Editing an antibody Fv against a bacterial DUF2007 domain-containing protein

The surface covered by the antibody comprised a helix of the bacterial DUF2007 domain-containing protein, the neighbouring strands and a few loop residues. It offered a mixture of charged and hydrophobic side chains.

Target sequence: MALVKPETFDDKEVTMVYVVGRLSEGKRVEQILSAKAIDYAVDIEPYQSRLLGILPVKHEGIGFYVLSAQVDFCRRVLREAGLVQGLVEEDRD

Starting Fv: VH: QVQLQESGPGLVKPSQTLSLTCTVSGYSITSGYFWNWIRQHPGKGLEWIGYIDYDGDTNYNPSLKSRVTISRDTSKNQFSLKLSSVTAADTAVYYCARGGLGSNYWGQGTLVTVSS VL: DVVMTQSPLSLPVTLGQPASISCRSSQSSKYFVHLLFLEWFQQRPGQSPRLLIYGVSRRFSGVPDRFSGSGSGTDFTLKISRVEAEDVGVYYCYQEFDDFSTFGQGTKLEIK

In silico complex, binder last:
């Protein structure tokens, strides 16, 4: 199977739910999403943290994308697993 | 600009410990990335020795693990390699390098010869 | 242990012709994130290695578009669409596996 890109969901809206700068955290995110049978894609992204004072902005990271309809569920699952530093939360529009 | 520079003795006697230091400028070794040691035997390919990451965790090549220690001195922004019980088979050019997604910073390399 | 096997080890090519280098991992990663650390390096004679490709297929900044990477699972390929004189050197694939990293043996590209 090729590396899954966001375009794999071409006819559906996707949202980035988590971003990491370290492989070990990325493996953990992948484990959790897979265990919940959540379809996801990963890609290399410019990486800007919105976590105040926790992580510096990095130029490249690993982004995790899920169907937009599942975003709230995915955020809850990841937060409950203790994965909060890379959570991508939607700003107010 | 990020720069990495190897330093240490170029000649080491058999059974002694090879010790090298990489001095990093332009980026703090605690801010991110993986800080690698890689070697290249004369006329041969690259061999990954191990790394120390920004959190201080290490991983080593299983074939060398029993003889390798990688450490860091964060106050000097340096990381170091110790390879114990060397033989002539450890003669190589030793590189330090910053690894991670899209990272491309290598030292110039330093030749270490193991000879009596 | 896990090894990366390159083919061919020696690659003589006529200027302007395509070149293709294969890299095979002895073990498949069960995590897709490991593919993001699948990289290709070029080492020109007398120089330190430099990054060409990362994330299987992404060109590093400043790398000419005649270089491309592809692959999945355990099989990866570096292609040069038209070889130039400056492409002489040794090419290495590299991958991080679980708790260690490894290079392929290298492929020496020479102009015929």
């Amino acid at each position: 199977m090729a590396l899954v890109k966001p375009e794999t969901f071409d006819d559906k809206e996707v949202t980035m739910v988590y971003v990491v700068g370290r492989l070990s955290e990325g493996k953990r995110v992948e484990q959790i999403l897979s265990a919940k049978a959540i379809d996801y894609a990963v890609d290399i992204e410019p990486y800007q943290s919105r976590l105040l004072g926790i992580l510096p902005v990095k130029h490249e990271g690993i982004g995790f994308y899920v169907l937009s309809a599942q975003v709230d569920f995915c955020r809850r699952v990841l937060r409950e697993a203790g994965l909060v530093q890379g959570l991508v939360e939607e700003d107010r529009d | 600009q990020v720069q990495l520079q190897e330093s240490g003795p170029g000649l080491v006697k058999p059974s002694q410990t090879l010790s090298l230091t990489c001095t990093v400028s332009g980026y703090s070794i605690t801010s991110g990335y993986f800080w690698n040691w890689i070697r290249q035997h004369p006329g041969k390919g690259l061999e990954w020795i191990g790394y120390i990451d920004y959190d201080g965790d290490t991983n080593y090549n299983p074939s060398l693990k029993s003889r390798v220690t990688i450490s860091r001195d964060t106050s000097k922004n340096q990381f170091s390699l110790k390879l114990s019980s060397v033989t002539a088979a450890d003669t190589a050019v030793y590189y330090c390098a910053r690894g991670g997604l899209g990272s491309n910073y290598w030292g110039q390399g330093t030749l270490v010869t193991v000879s009596s | 242990d896990v090894v990366m096997t390159q083919s061919p080890l020696s690659l003589p090519v006529t200027l302007g012709q395509p070149a293709s280098i294969s890299c095979r991992s002895s073990q498949s990663s069960k995590y897709f994130v490991h593919l993001l650390f699948l990289e290709w390096f070029q080492q020109r004679p007398g120089q330190s290695p430099r990054l060409l490709i990362y994330g299987v297929s992404r060109r590093f900044s400043g790398v000419p578009d005649r270089f491309s990477g592809s692959g999945s699972g355990t099989d990866f390929t570096l292609k040069i669409s038209r070889v130039e004189a400056e492409d002489v050197g040794v090419y290495y694939c590299y991958q991080e596996f679980d708790d260690f990293s490894t290079f392929g043996q290298g492929t020496k590209l020479e102009i015929k």

All structures and changes in binding described here were computed, not measured. Residues were numbered sequentially along each chain, and antibody residues are marked heavy or light. Each design was compared with the parent sequence, the best one so far, and only an improvement replaced it.

The first design carried light p.Arg58Thr in CDR-L2. The starting Fv could not be placed reliably on the target, so the arginine's contacts were unknown. Predicted affinity went down. The edit removed a positive charge, but the variant's placement was also uncertain and offered no explanation.

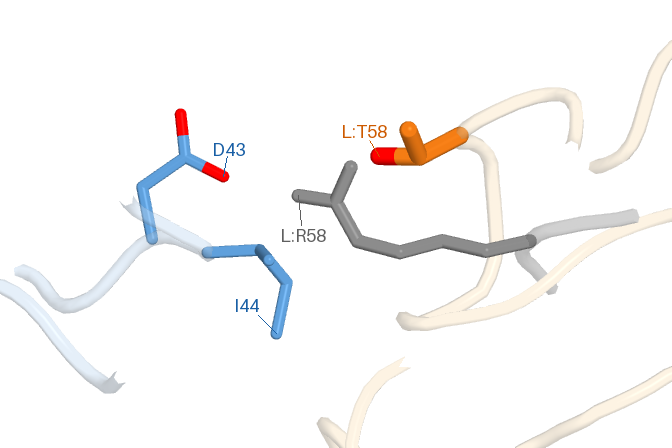
Light p.Arg58Thr with target Asp43 and Ile44, showing the old side chain in gray, the new in orange and target residues in blue. Here and below, any dashes link polar atoms that lie close in one sampled model; a bond that most other predictions lack is treated as absent in the text.

Light p.Phe32Tyr added a hydroxyl to a CDR-L1 ring whose partners were likewise unknown. It was likely a setback. No dependable binding mode emerged to show why.

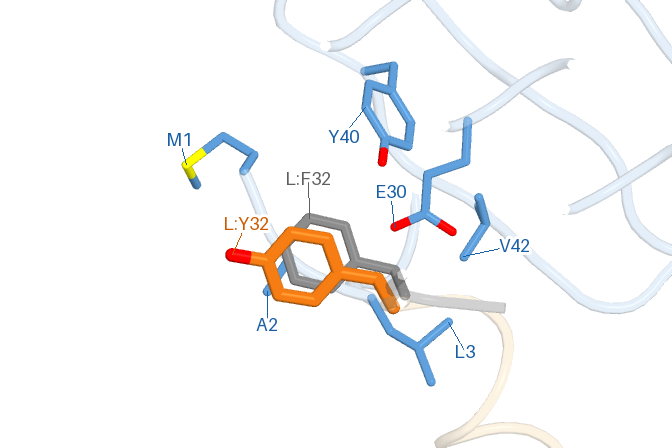
Light p.Phe32Tyr with target Leu3, Glu30, Tyr40 and Val42.

Light p.Tyr54His put a smaller, more polar ring at a framework position with no assignable contacts. Modelled with the target, the variant seemed a weaker binder. Its orientation remained unresolved.

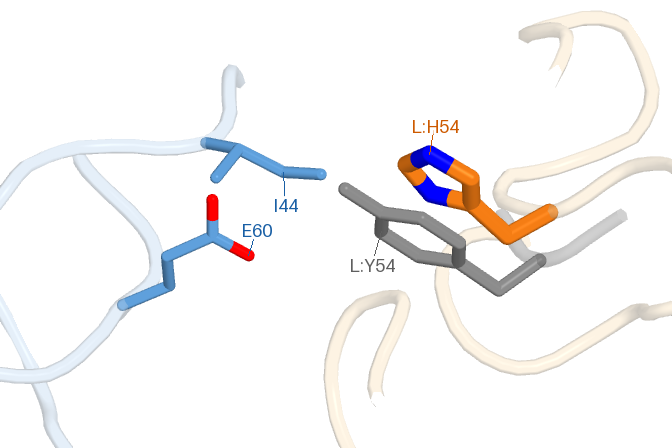
Light p.Tyr54His with target Ile44 and Glu60.

Light p.Tyr31Arg exchanged a CDR-L1 aromatic residue, also without known partners, for a flexible cation. Introducing it decreased predicted affinity, and the complex was again too uncertain to interpret.

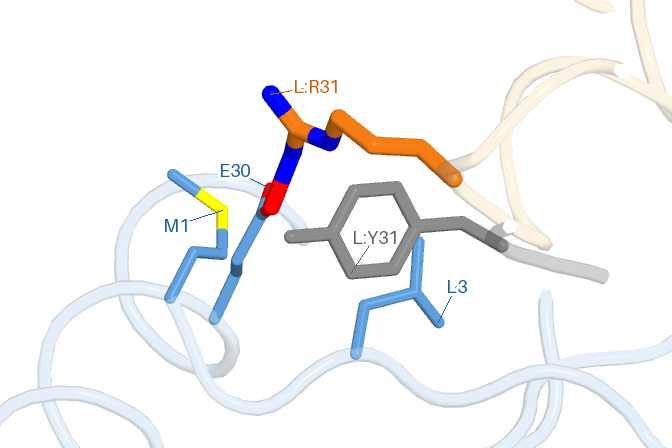
Light p.Tyr31Arg with target Met1, Leu3 and Glu30, the parent superimposed on the variant's pose.

Light p.His34Thr replaced a CDR-L1 imidazole, its contacts undefined, with a small hydroxyl-bearing side chain. Predicted affinity was higher, and this design became the parent sequence. The Fv now took a definite position, in which light Thr34 only grazed target Leu23 and Lys27. With so little direct contact, the benefit probably came from removing a ring that hindered the loop's fit.

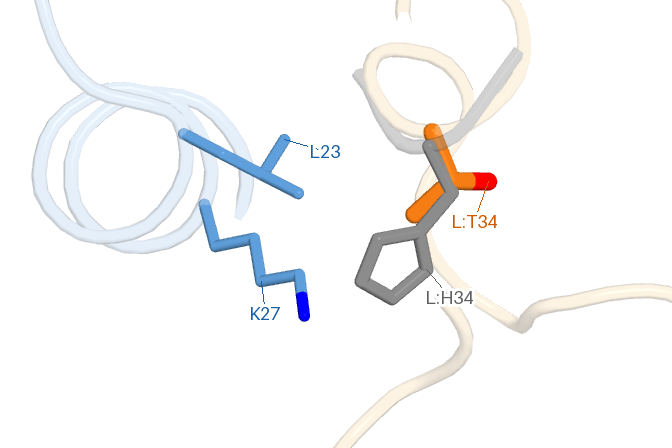
Light p.His34Thr with target Leu23 and Lys27.

The next design combined heavy p.Tyr54Asp/light p.Leu36Arg. The CDR-H2 tyrosine had rested against target Arg22 and hydrogen-bonded to it, while the CDR-L1 leucine had covered target Val42, Ile44 and Ile62. Following these edits, the Fv was predicted to bind far more weakly, and it lost its defined placement. Burying a charge against that hydrophobic patch would be costly, although the loss of the tyrosine may also have contributed.

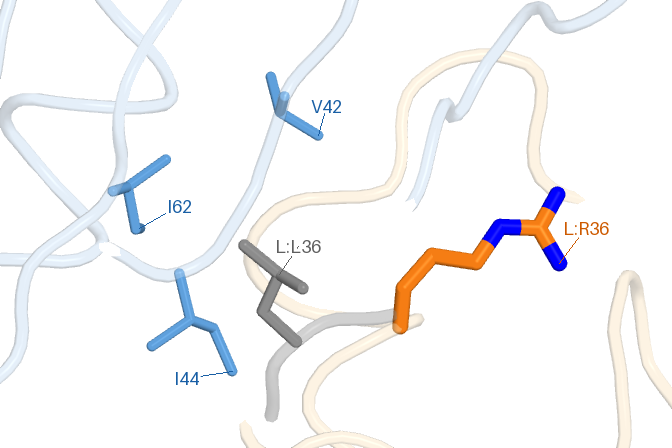
Light p.Leu36Arg with target Val42, Ile44 and Ile62, the variant superimposed on the parent's pose.

Heavy p.Tyr33Leu removed a CDR-H1 ring that had leaned on target His59. Predicted affinity rose, and the edit was kept. The leucine only brushed target Glu60, but the heavy Ser31 backbone now hydrogen-bonded to target His59, and light Glu96 formed a salt bridge with target Lys27. Some contacts disappeared, including the hydrogen bond from heavy Tyr54 to target Arg22. The smaller side chain may have let the whole interface settle differently.

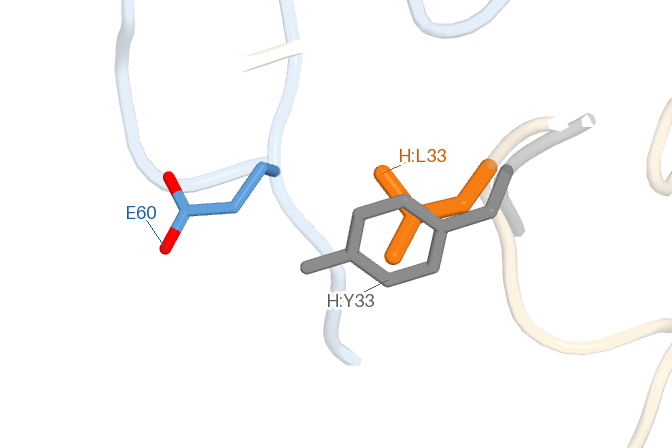
Heavy p.Tyr33Leu with target Glu60, the parent superimposed on the variant's pose.

Heavy p.Gly102Asp altered a CDR-H3 glycine in marginal contact with target Ile44. It was likely a severe setback. The complex could no longer be modelled with confidence. So faint a contact did not explain the loss, but glycine fits tight spaces and unusual backbone angles, and this loop may have needed either property.

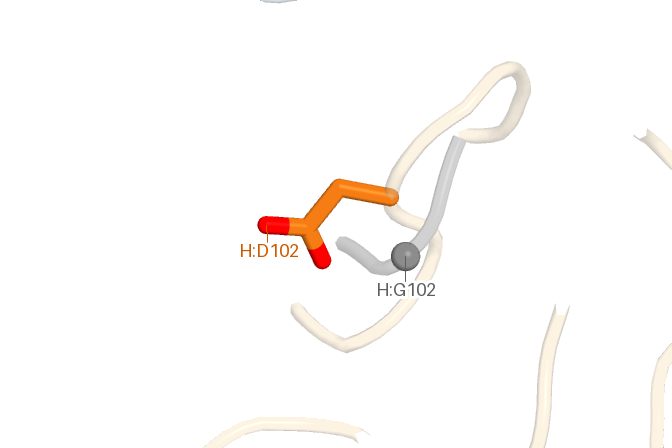
Heavy p.Gly102Asp, with no target residue near enough to draw.

Light p.Phe32Tyr was then tried in the current parent sequence, where the phenylalanine lay against target Ala2 and Leu3 and its backbone hydrogen-bonded to target Glu30. The modelled variant seemed no different as a binder and was not kept. Tyrosine preserved the backbone bond but shifted to target Val4, Lys5 and Tyr40, apparently an even trade. The same edit had been unfavourable earlier, so its effect depended on the surrounding sequence.

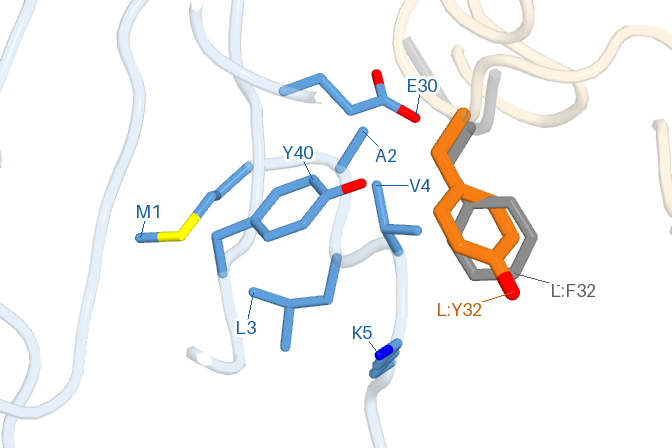
Light p.Phe32Tyr with target Ala2, Leu3, Val4, Lys5, Glu30 and Tyr40.

Light p.Ser57Glu put an acid in place of a CDR-L2 serine that skimmed target Lys5. Introducing it left predicted affinity essentially unchanged. The glutamate just reached target Met1 and formed no salt bridge with the lysine, suggesting a peripheral position.

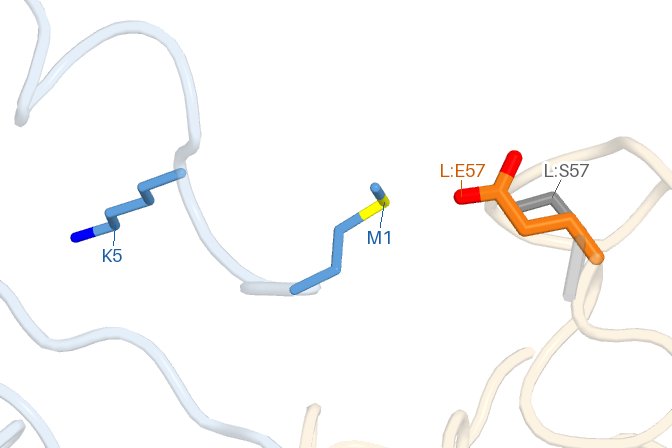
Light p.Ser57Glu with target Met1 and Lys5.

Light p.Tyr31Arg was also revisited, with the tyrosine now lying along target Lys27 and Glu30. Predicted affinity was far lower than for the parent sequence, and the binding mode became uncertain. Arginine might have paired with the glutamate, but it probably could not replace the ring's packing against the helix and may have been repelled by the lysine.

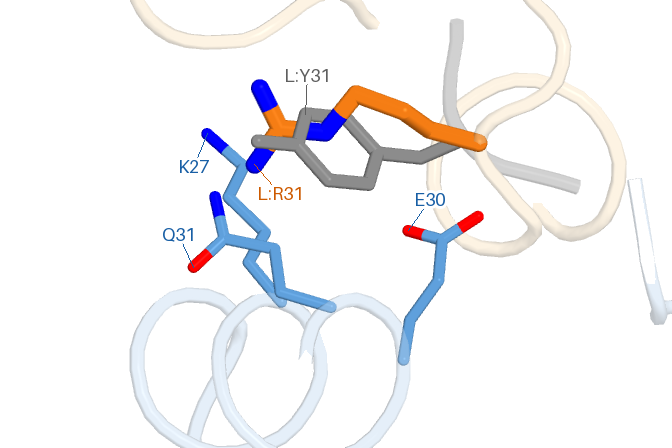
Light p.Tyr31Arg with target Lys27, Glu30 and Gln31.

Light p.Phe32Met/p.Phe37Tyr changed two CDR-L1 rings, the former touching target Ala2 and Leu3, the latter target Leu23. Following these edits, the Fv was expected to bind more strongly, and both were carried forward. Light Met32 kept the backbone bond to target Glu30 and nestled against target Val4, Tyr40 and Val42, while light Tyr37 reached target Ile62 as well as Leu23. Light Asp98 gained a salt bridge to target Lys27, although some heavy-chain contacts were lost. Better coverage of the hydrophobic strands was a plausible cause, but neither edit could be credited alone.

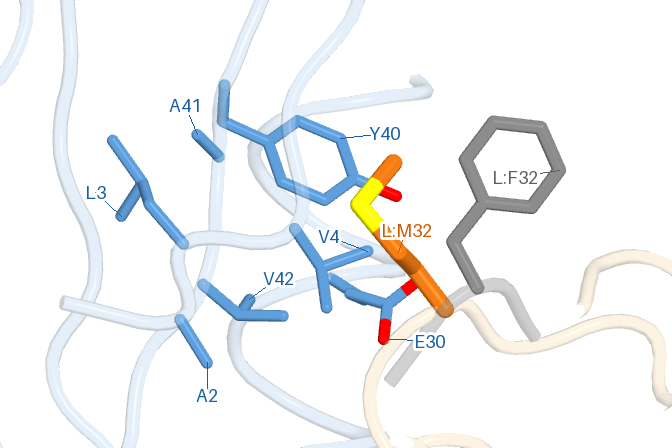
Light p.Phe32Met with target Ala2, Leu3, Val4, Glu30, Tyr40 and Val42.

Light p.Thr34Ser removed a methyl group from the residue grazing target Leu23 and Lys27. Predicted affinity stayed about the same, so threonine remained. Serine made the same faint contacts, consistent with small size being what mattered here.

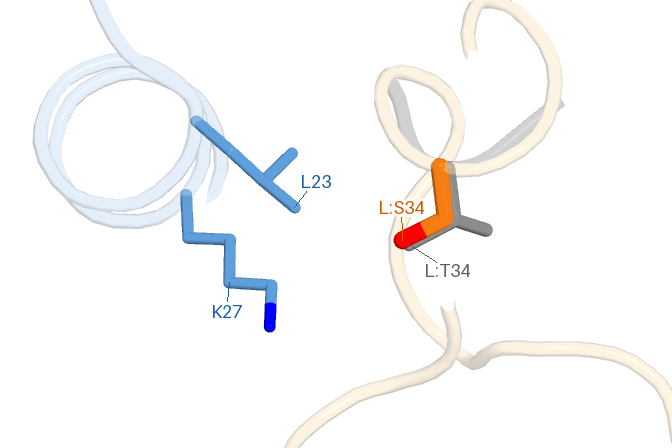
Light p.Thr34Ser with target Leu23 and Lys27.

Light p.Asp98Gln neutralized the CDR-L3 residue that held target Lys27 through a salt bridge and a backbone hydrogen bond. It was likely a step backward. Glutamine kept neither interaction, and the salt bridge between heavy Asp57 and target Arg22 also vanished. The negative charge had probably helped to anchor the loop on the helix.

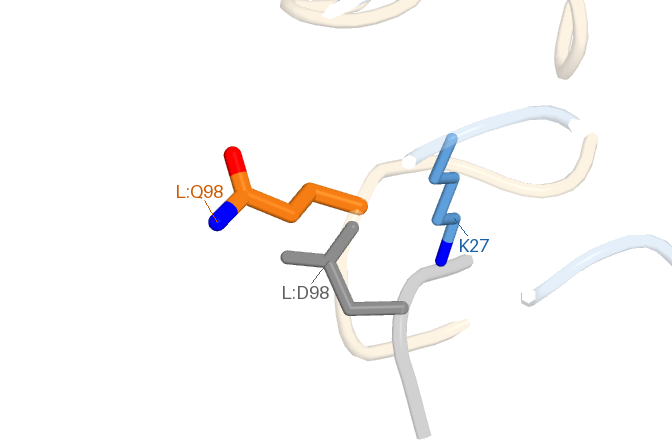
Light p.Asp98Gln with target Lys27.

Another design paired heavy p.Tyr27Ala/light p.Arg58Lys. The CDR-H1 tyrosine had scarcely reached target Val57 and His59, while the arginine had formed a salt bridge with target Asp43 and lain against target Ile44. The modelled variant seemed a stronger binder and became the parent sequence. Alanine made no lasting contact, lysine preserved both of the arginine's interactions, and light Leu35 gained contact with target Val4. These modest differences did not clearly explain the gain or show which edit produced it.

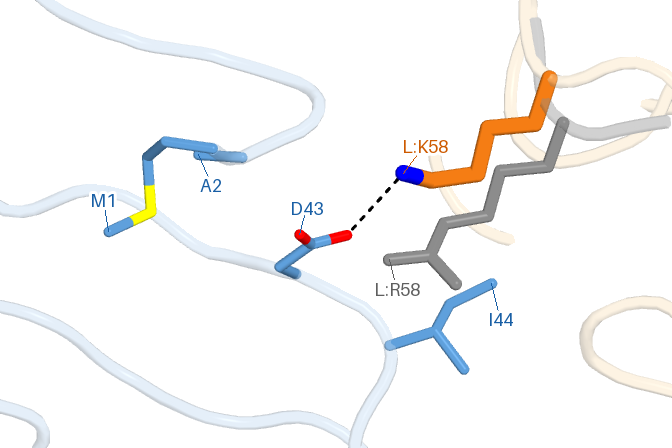
Light p.Arg58Lys with target Met1, Ala2, Asp43 and Ile44.

Light p.Tyr31Asp replaced the ring that now spanned target Lys27, Glu30 and Gln31 and hydrogen-bonded to that glutamine. Introducing it greatly decreased predicted affinity. Aspartate gave up those interactions and sat near the like charge of target Glu30. Repulsion probably contributed, but because arginine had also fared badly, loss of the ring was the likely common cause.

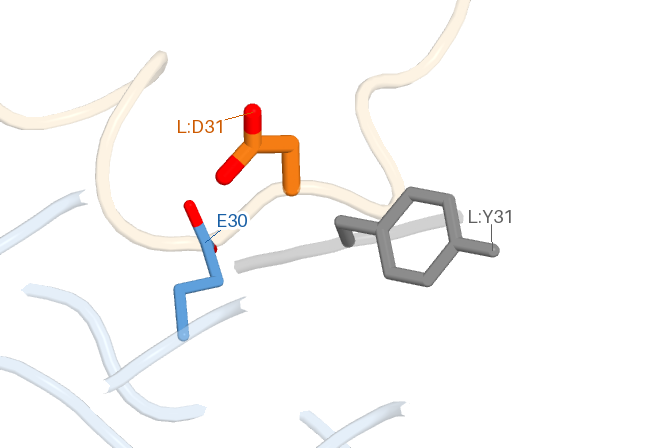
Light p.Tyr31Asp with target Glu30, the parent superimposed on the variant's pose.

Light p.Glu96Tyr changed a CDR-L3 glutamate that by then only brushed target Leu23, without its earlier salt bridge. Predicted affinity was similar, and the parent sequence stood. Tyrosine touched the same leucine just as lightly, so little appeared to be gained or lost.

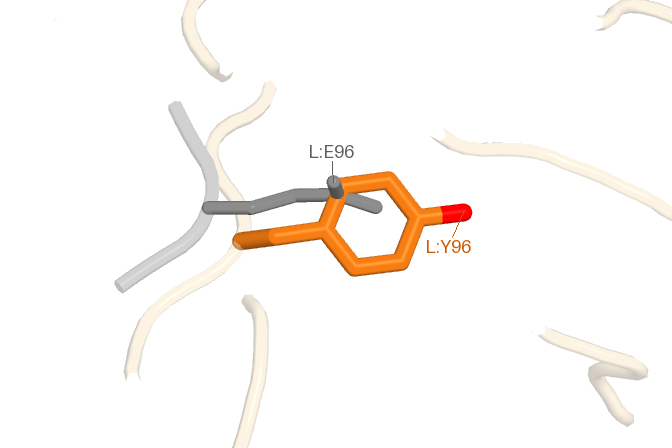
Light p.Glu96Tyr, with no target residue near enough to draw.

The best design overall carried heavy p.Tyr27Ala/p.Tyr33Leu and light p.Phe32Met/p.His34Thr/p.Phe37Tyr/p.Arg58Lys. It was predicted to bind far better than the starting Fv, with a confidently modelled interface.

Final Fv: VH: QVQLQESGPGLVKPSQTLSLTCTVSGASITSGLFWNWIRQHPGKGLEWIGYIDYDGDTNYNPSLKSRVTISRDTSKNQFSLKLSSVTAADTAVYYCARGGLGSNYWGQGTLVTVSS VL: DVVMTQSPLSLPVTLGQPASISCRSSQSSKYMVTLLYLEWFQQRPGQSPRLLIYGVSKRFSGVPDRFSGSGSGTDFTLKISRVEAEDVGVYYCYQEFDDFSTFGQGTKLEIK

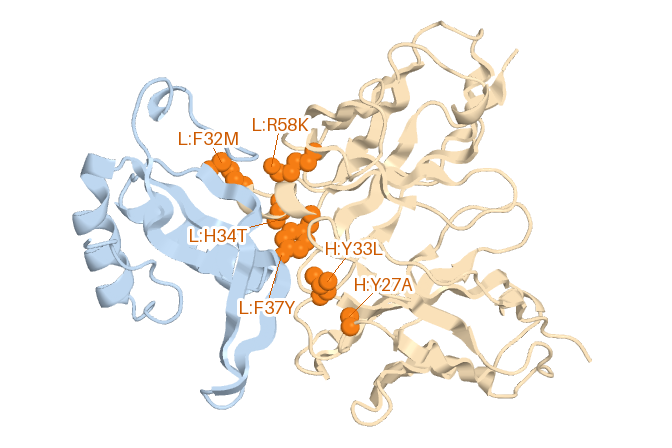
The final complex, with the target in pale blue, the Fv in pale orange and side chains differing from the start as orange spheres.

The predictions favoured an interface built around CDR-L1. Light Tyr31 supplied an aromatic ring against the target helix, and the backbones of light Met32 and Val33 hydrogen-bonded to target Glu30. Their side chains, with light Leu35, Leu36 and Tyr37, provided nonpolar cover for target Val4, Leu23, Val42, Ile44 and Ile62. A small residue suited light position 34. Heavy Leu33 and Leu101 extended the packing to target His59 and Ile44, respectively, and light Tyr54 also met that isoleucine.

Around this centre, the favoured design matched the target's charges: light Asp98 faced target Lys27, a cation at light position 58 faced target Asp43, and heavy Asp53, Asp55 and Asp57, never themselves edited, gathered at target Arg22 alongside heavy Tyr54. The predictions argued against either charge at light position 31, neutralizing light Asp98, threonine at light position 58, histidine at light position 54, aspartate in place of heavy Gly102, and jointly replacing heavy Tyr54 and light Leu36 with charged residues.